Biochemist: The target is a DUF6898 domain-containing protein from a Rhodospirillaceae bacterium.

Target sequence: MAGDEVQLEEVLFEFIPNGRFVKVIAVDPISRVEIAMVGDRAASIDTLERLAIQKLKYVIAKKRDMRRAGTDNLF

Starting minibinder sequence: MDELAKKILDVNMVLTKFLMKEQNGASLEVLESIYEELAPKFEEVIEEFEKRAEEDEDLWDLVRIVKDQFEEVKDLYEEIKEEDND

Predicted structure:
Amino acid sequence: MAGDEVQLEEVLFEFIPNGRFVKVIAVDPISRVEIAMVGDRAASIDTLERLAIQKLKYVIAKKRDMRRAGTDNLF
Amino acid sequence: MDELAKKILDVNMVLTKFLMKEQNGASLEVLESIYEELAPKFEEVIEEFEKRAEEDEDLWDLVRIVKDQFEEVKDLYEEIKEEDND
């Protein structure tokens, strides 16, 4: 039961603007998992961070759930 | 306002909904309903993004990211369907 939801304490973000788009990179330094997504540059930072964090949590959880998914992982 | 950028944000929101529902054990019926909305949105965004990248080579990195996201969710959905076929 413990640990079903991934807990993130310090996520490192990088925002790389490109015209009306932004590349959002989020890294969990503990698990070292990194994800990237493309966002709307006009969206609030909070919105972009929340979306990236959810993707990051999902990827980390998939890697931890070895019993169910083997070891695919990978968002 | 750039309509493509807004569509990309919308795709991200629907994708996030799909991932959260899957992780929380939603039924195949629920996941299928979301995926049927998500897949056409991805396809539209990717097609439009590729057209823009033909005129702006700096966008190909972004196109790659979006296409990779779509391939990953397609693979996930196929795995879910196989597991639920009991």

All structures and binding effects here are predicted by computation, not measured.

What happens with p.Ala5Tyr, in the binder's first helix?

Structural biologist: Ala5 rests against the target's Arg20, Phe21 and Asp40. The predicted effect is negative. Tyrosine reaches the same residues, while binder Asp2 loses its contact with target Arg20. The ring may be too bulky for a spot that a methyl group already fills. We keep the starting design.

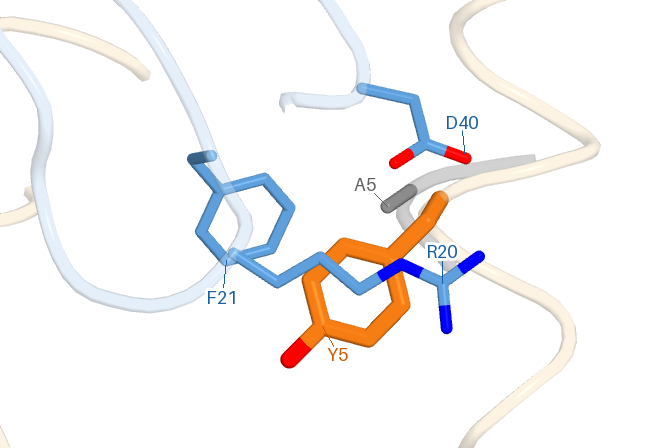
The p.Ala5Tyr edit beside target Arg20, Phe21 and Asp40, with the old side chain gray, the new one orange and target residues blue. Each close-up shows one of several predicted models, with close polar atoms joined by dashes; only those that persist from model to model count as bonds in the text.

Biochemist: What about p.Gln69Asp, in the third helix?

Structural biologist: Gln69 only grazes the target's Met37 and Lys55. The modelled interaction gets stronger. Aspartate forms a salt bridge with Lys55, and pairing those opposite charges probably explains the gain. Elsewhere, binder Asn12 and Met13 settle against target Met37 and Leu51 respectively, though binder Glu22 lets go of target Tyr58. This becomes the working design.

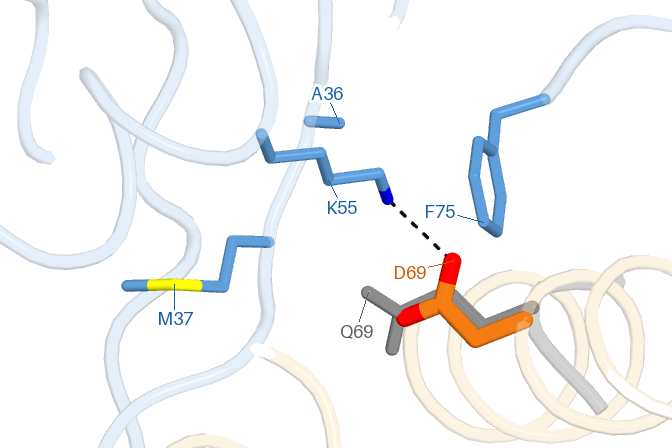
The p.Gln69Asp edit with target Ala36, Met37, Lys55 and Phe75.

Biochemist: And p.Asp69Ile at that same position?

Structural biologist: Asp69 holds the salt bridge to target Lys55. Replacing it gives a predicted loss. Isoleucine lies against target Met37 but cannot pair with a charge, and the contacts just gained by binder Asn12 and Met13 disappear. Hydrophobic packing here seems a poor exchange for the ion pair, so Asp69 stays.

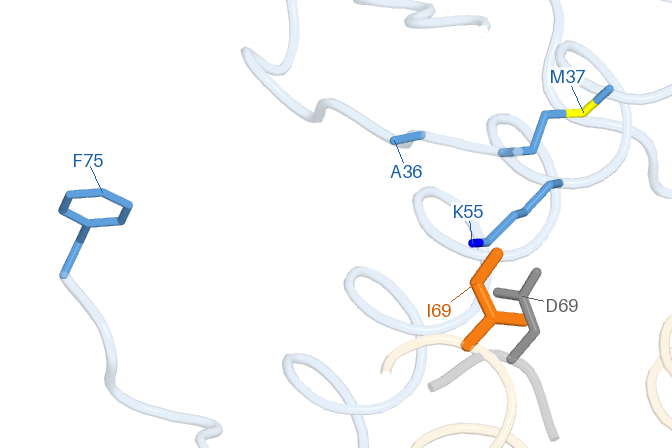
The p.Asp69Ile edit with target Ala36, Met37, Lys55 and Phe75.

Biochemist: How does p.Glu79Pro fare, further along that helix?

Structural biologist: Glu79 just brushes the target's Lys62. The predicted effect is neutral. Proline makes no lasting contact with the target. It usually disrupts helices, but this position is near the chain's end and contributes little to the interface, which may make it forgiving. The edit is not kept.

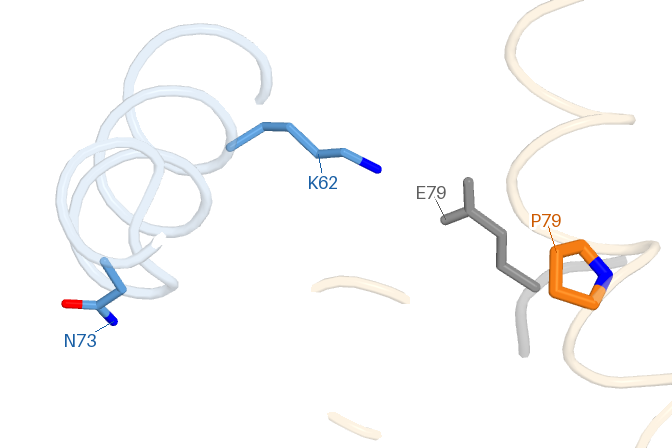
The p.Glu79Pro edit near target Lys62 and Asn73.

Biochemist: What does p.Phe49Leu do in the second helix?

Structural biologist: Phe49 sits against Phe21 and Val38, both on target strands. The modelled interaction is about as strong as before. Leucine keeps the Phe21 contact but no longer reaches Val38. Other binder residues, including Ile8 and Leu62, also cover that valine, which may be why a smaller hydrophobic side chain suffices. The working design retains Phe49.

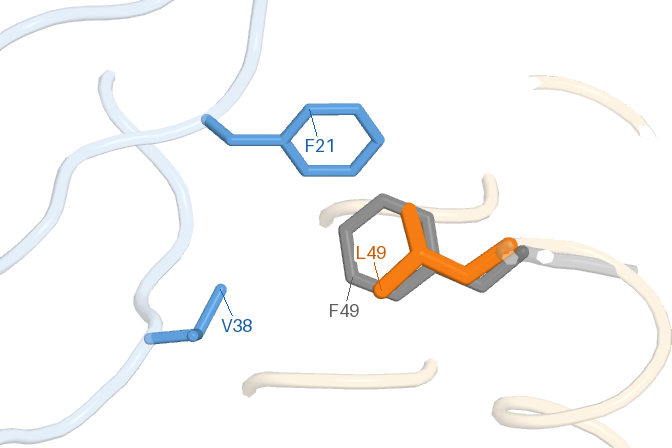
The p.Phe49Leu edit with target Phe21 and Val38.

Biochemist: And p.Leu76Tyr, back in the third helix?

Structural biologist: Leu76 leans on Tyr58 in a target helix. There is no clear predicted gain or loss. Tyrosine preserves that contact and extends to target Lys62. The site appears to have room for a ring, but touching more of the target does not automatically help. Leu76 stays.

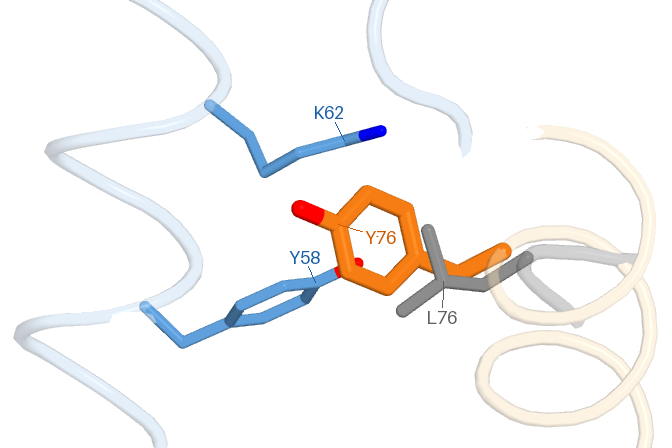
The p.Leu76Tyr edit with target Tyr58 and Lys62.

Biochemist: What comes of p.Leu59Ala/p.Glu72Asp?

Structural biologist: Both lie in the third helix. Leu59 contacts target Phe21, while Glu72 lies against target Leu74 and Phe75 and hydrogen-bonds to the Leu74 backbone. The modelled interface deteriorates. Ala59 loses Phe21 and only skims target Asn18. The shorter Asp72 leaves Leu74, touching Phe75 and bonding to its backbone instead. Reduced hydrophobic cover on Phe21 is a plausible cause, but either edit could be responsible. Neither is carried forward.

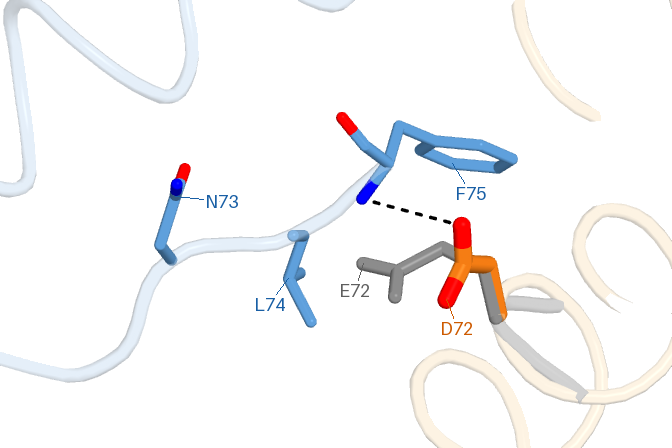
The p.Glu72Asp edit with target Asn73, Leu74 and Phe75.

Biochemist: What about p.Leu4Ala, in the first helix?

Structural biologist: Leu4 is another of the binder residues around target Phe21. The modelled interaction gets weaker. Alanine still touches the ring, but binder Ala5 loses target Arg20 and binder Leu9 loses target Asp40. The larger leucine probably buries Phe21 better and helps seat this end of the helix, and it remains in place.

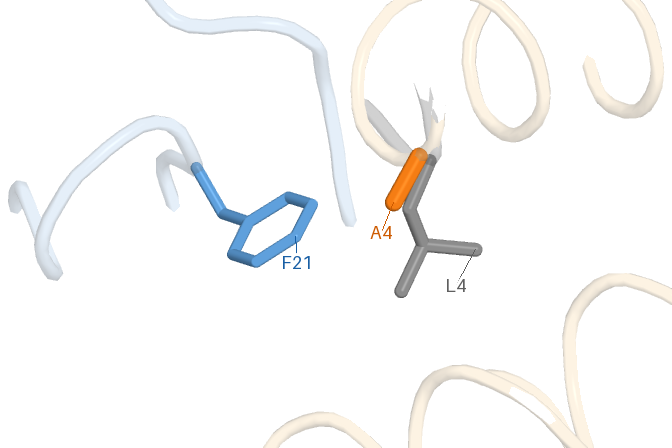
The p.Leu4Ala edit beside target Phe21.

Biochemist: Does the charge reversal p.Lys6Glu change anything?

Structural biologist: Lys6, also in the first helix, makes only glancing contact with target Asp40. The modelled interface holds steady. Glutamate is just as marginal a neighbor. Like charges repel, but this side chain seems too loosely engaged with Asp40 for its charge to matter. We keep Lys6.

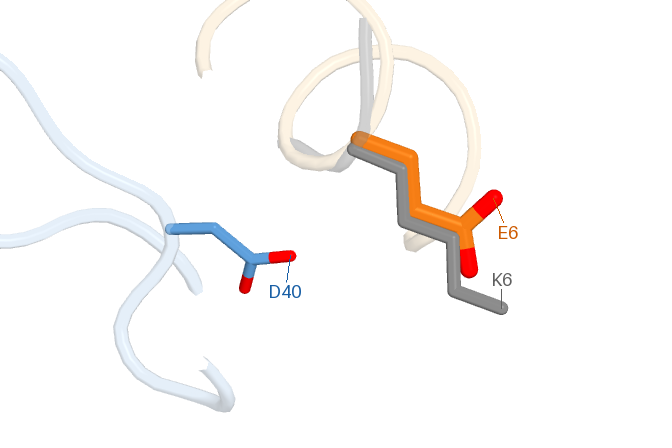
The p.Lys6Glu edit near target Asp40.

Biochemist: How about p.Leu59Met on its own?

Structural biologist: Leu59 presses on target Phe21, and the predicted effect of swapping it is neutral. Methionine maintains that contact, although a few contacts along the binder's first helix shift. A flexible hydrophobic chain of similar size can apparently stand in for leucine. That fits the idea that alanine is too small here, without proving it. The working design is unchanged.

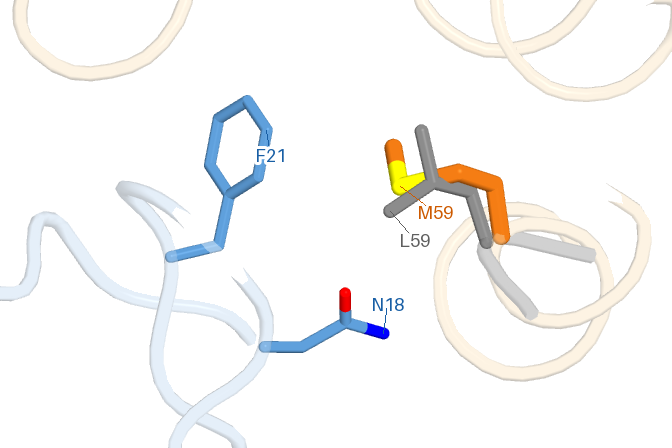
The p.Leu59Met edit with target Asn18 and Phe21.

Biochemist: And p.Arg52Leu, in the second helix?

Structural biologist: Arg52 sits at the fringe of target Phe21, hardly touching it. The modelled interaction is essentially unchanged. Leucine makes fuller contact with the ring, and binder Asp2 gains a salt bridge to target Arg20. Those additions bring no evident benefit, perhaps partly because Phe21 is already well surrounded. Arg52 stays.

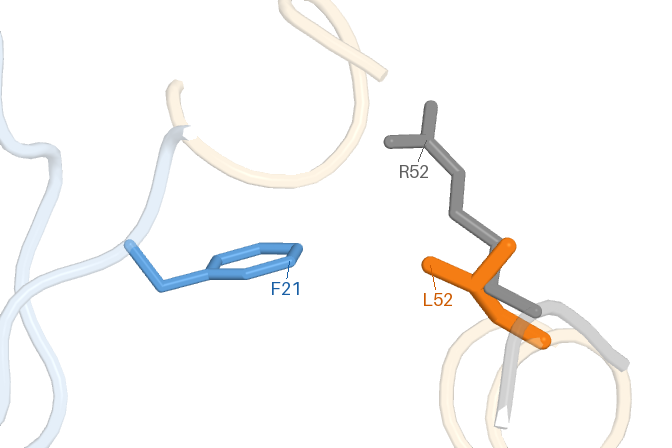
The p.Arg52Leu edit beside target Phe21.

Biochemist: What happens with p.Met20Ile/p.Asp84His?

Structural biologist: Met20, in the first helix, rests on target Gln54. Asp84, near the binder's C-terminus, has no persistent contact with the target. The pair gives a predicted gain. Ile20 still rests on Gln54 and His84 remains unengaged, so the contacts offer no explanation. Isoleucine is less flexible than methionine, and histidine removes a negative charge, but neither edit can be credited alone. Both join Asp69 in the working design.

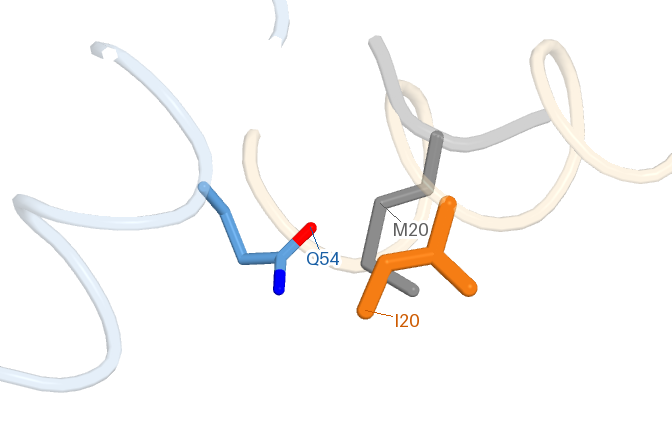
The p.Met20Ile edit beside target Gln54.

Biochemist: What does p.Met1Ser do at the N-terminus?

Structural biologist: Met1 lies in a loop and has no stable contact with the target. The modelled interface improves. Serine lightly touches target Ala42, and binder Arg52 now lies against target Phe21. Such small shifts hardly account for the result, though a small polar residue may suit this exposed end and help cap the first helix. Ser1 is carried forward.

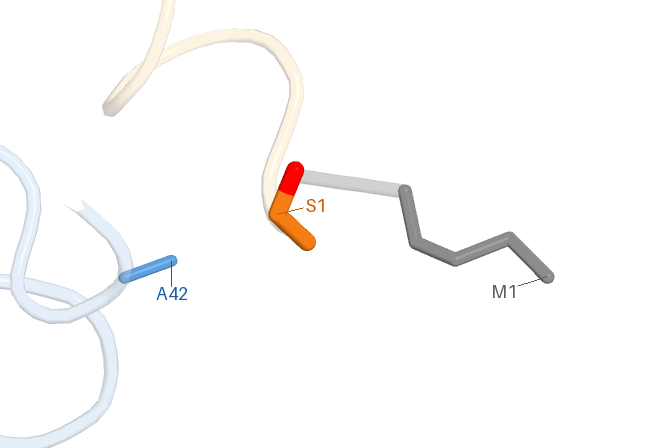
The p.Met1Ser edit near target Ala42.

Biochemist: And if that residue changes again, with p.Ser1Val?

Structural biologist: Ser1 has only its faint contact with target Ala42. Here the predicted effect is negative. Valine brushes target Arg20 instead, with no substantial packing. Both methionine and valine fare less well than serine, which suggests that polarity suits this position, although the contacts say little. The working design keeps Ser1.

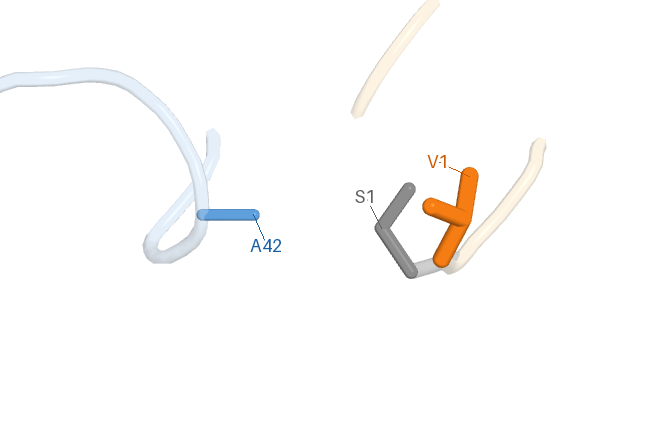
The p.Ser1Val edit near target Ala42.

Biochemist: How does p.Leu9Gln/p.Asp69Leu fare?

Structural biologist: Leu9, in the first helix, nestles against Asp40 and Ala43 of the target, and Asp69 pairs with target Lys55. The modelled interaction gets weaker. Gln9 still touches Asp40 and hydrogen-bonds to its backbone, but loses Ala43. Leu69 lies along Lys55 with no charge to offer it. Losing the salt bridge is a likely contributor, given the result with isoleucine, but the glutamine's share is unknown. Both edits are dropped.

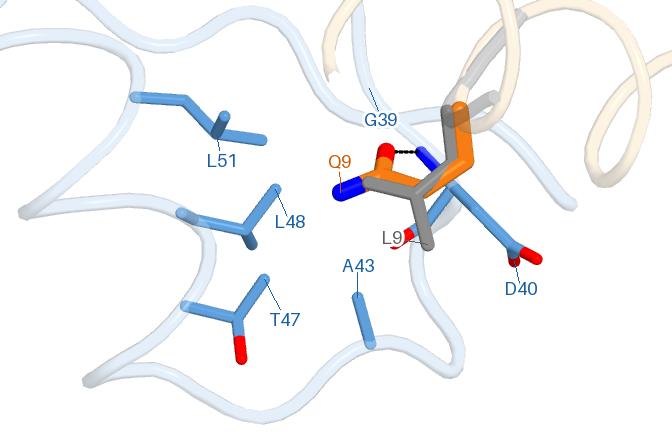
The p.Leu9Gln edit with target Gly39, Asp40, Ala43, Thr47, Leu48 and Leu51.

Biochemist: What about p.Asp61Tyr, in the third helix?

Structural biologist: Asp61 forms a salt bridge with Lys23 on a target strand. The modelled interface neither improves nor deteriorates. Tyrosine lies against Lys23 and hydrogen-bonds to target Asn18, while binder Asp58 gains a further hydrogen bond to Asn18. These contacts may make up for the lost ion pair. Asp61 is retained.

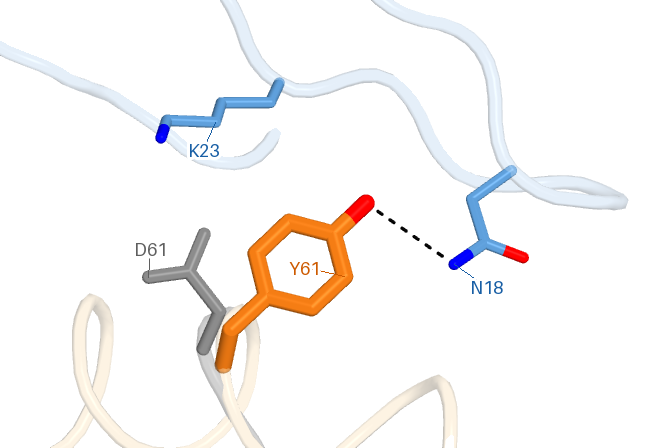
The p.Asp61Tyr edit with target Asn18 and Lys23.

Biochemist: Which design is best overall?

Structural biologist: The one carrying p.Met1Ser/p.Met20Ile/p.Gln69Asp/p.Asp84His. It shows a large predicted gain over the start, and its interface is modelled with confidence.

Final sequence: SDELAKKILDVNMVLTKFLIKEQNGASLEVLESIYEELAPKFEEVIEEFEKRAEEDEDLWDLVRIVKDDFEEVKDLYEEIKEEHND

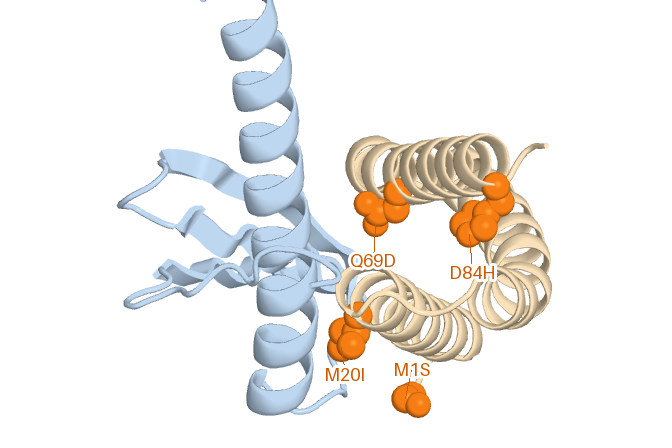
The final complex, with the target pale blue, the binder pale orange and side chains that differ from the start as orange spheres.

Biochemist: So what does this target want from a binder?

Structural biologist: The predictions favor hydrophobic cover over the target's Phe21 and Val38, supplied by binder Leu4, Ile8, Phe49, Leu59, Leu62, Ile65 and Val66. Leucine at 49 and methionine at 59 are tolerated, but position 4 prefers leucine to alanine, and position 5 prefers alanine to tyrosine. In the final model, binder Asn12 also hydrogen-bonds to the target's Val38 backbone, and binder Met13, Thr16, Leu19, Ile20 and Leu76 line the target helix bearing Leu51, Gln54 and Tyr58.

Among charged contacts, the predictions most clearly favor aspartate at binder position 69, facing target Lys55. Binder Asp61 and Glu72 pair with target Lys23 and Lys62 in the final model, although tyrosine serves about equally at 61. Small, polar serine is preferred at position 1, while Ile20 and His84 are supported only as a pair. The changes to avoid, on these predictions, are crowding position 5, thinning the cover on target Phe21, and placing hydrophobic side chains at binder positions 1 or 69.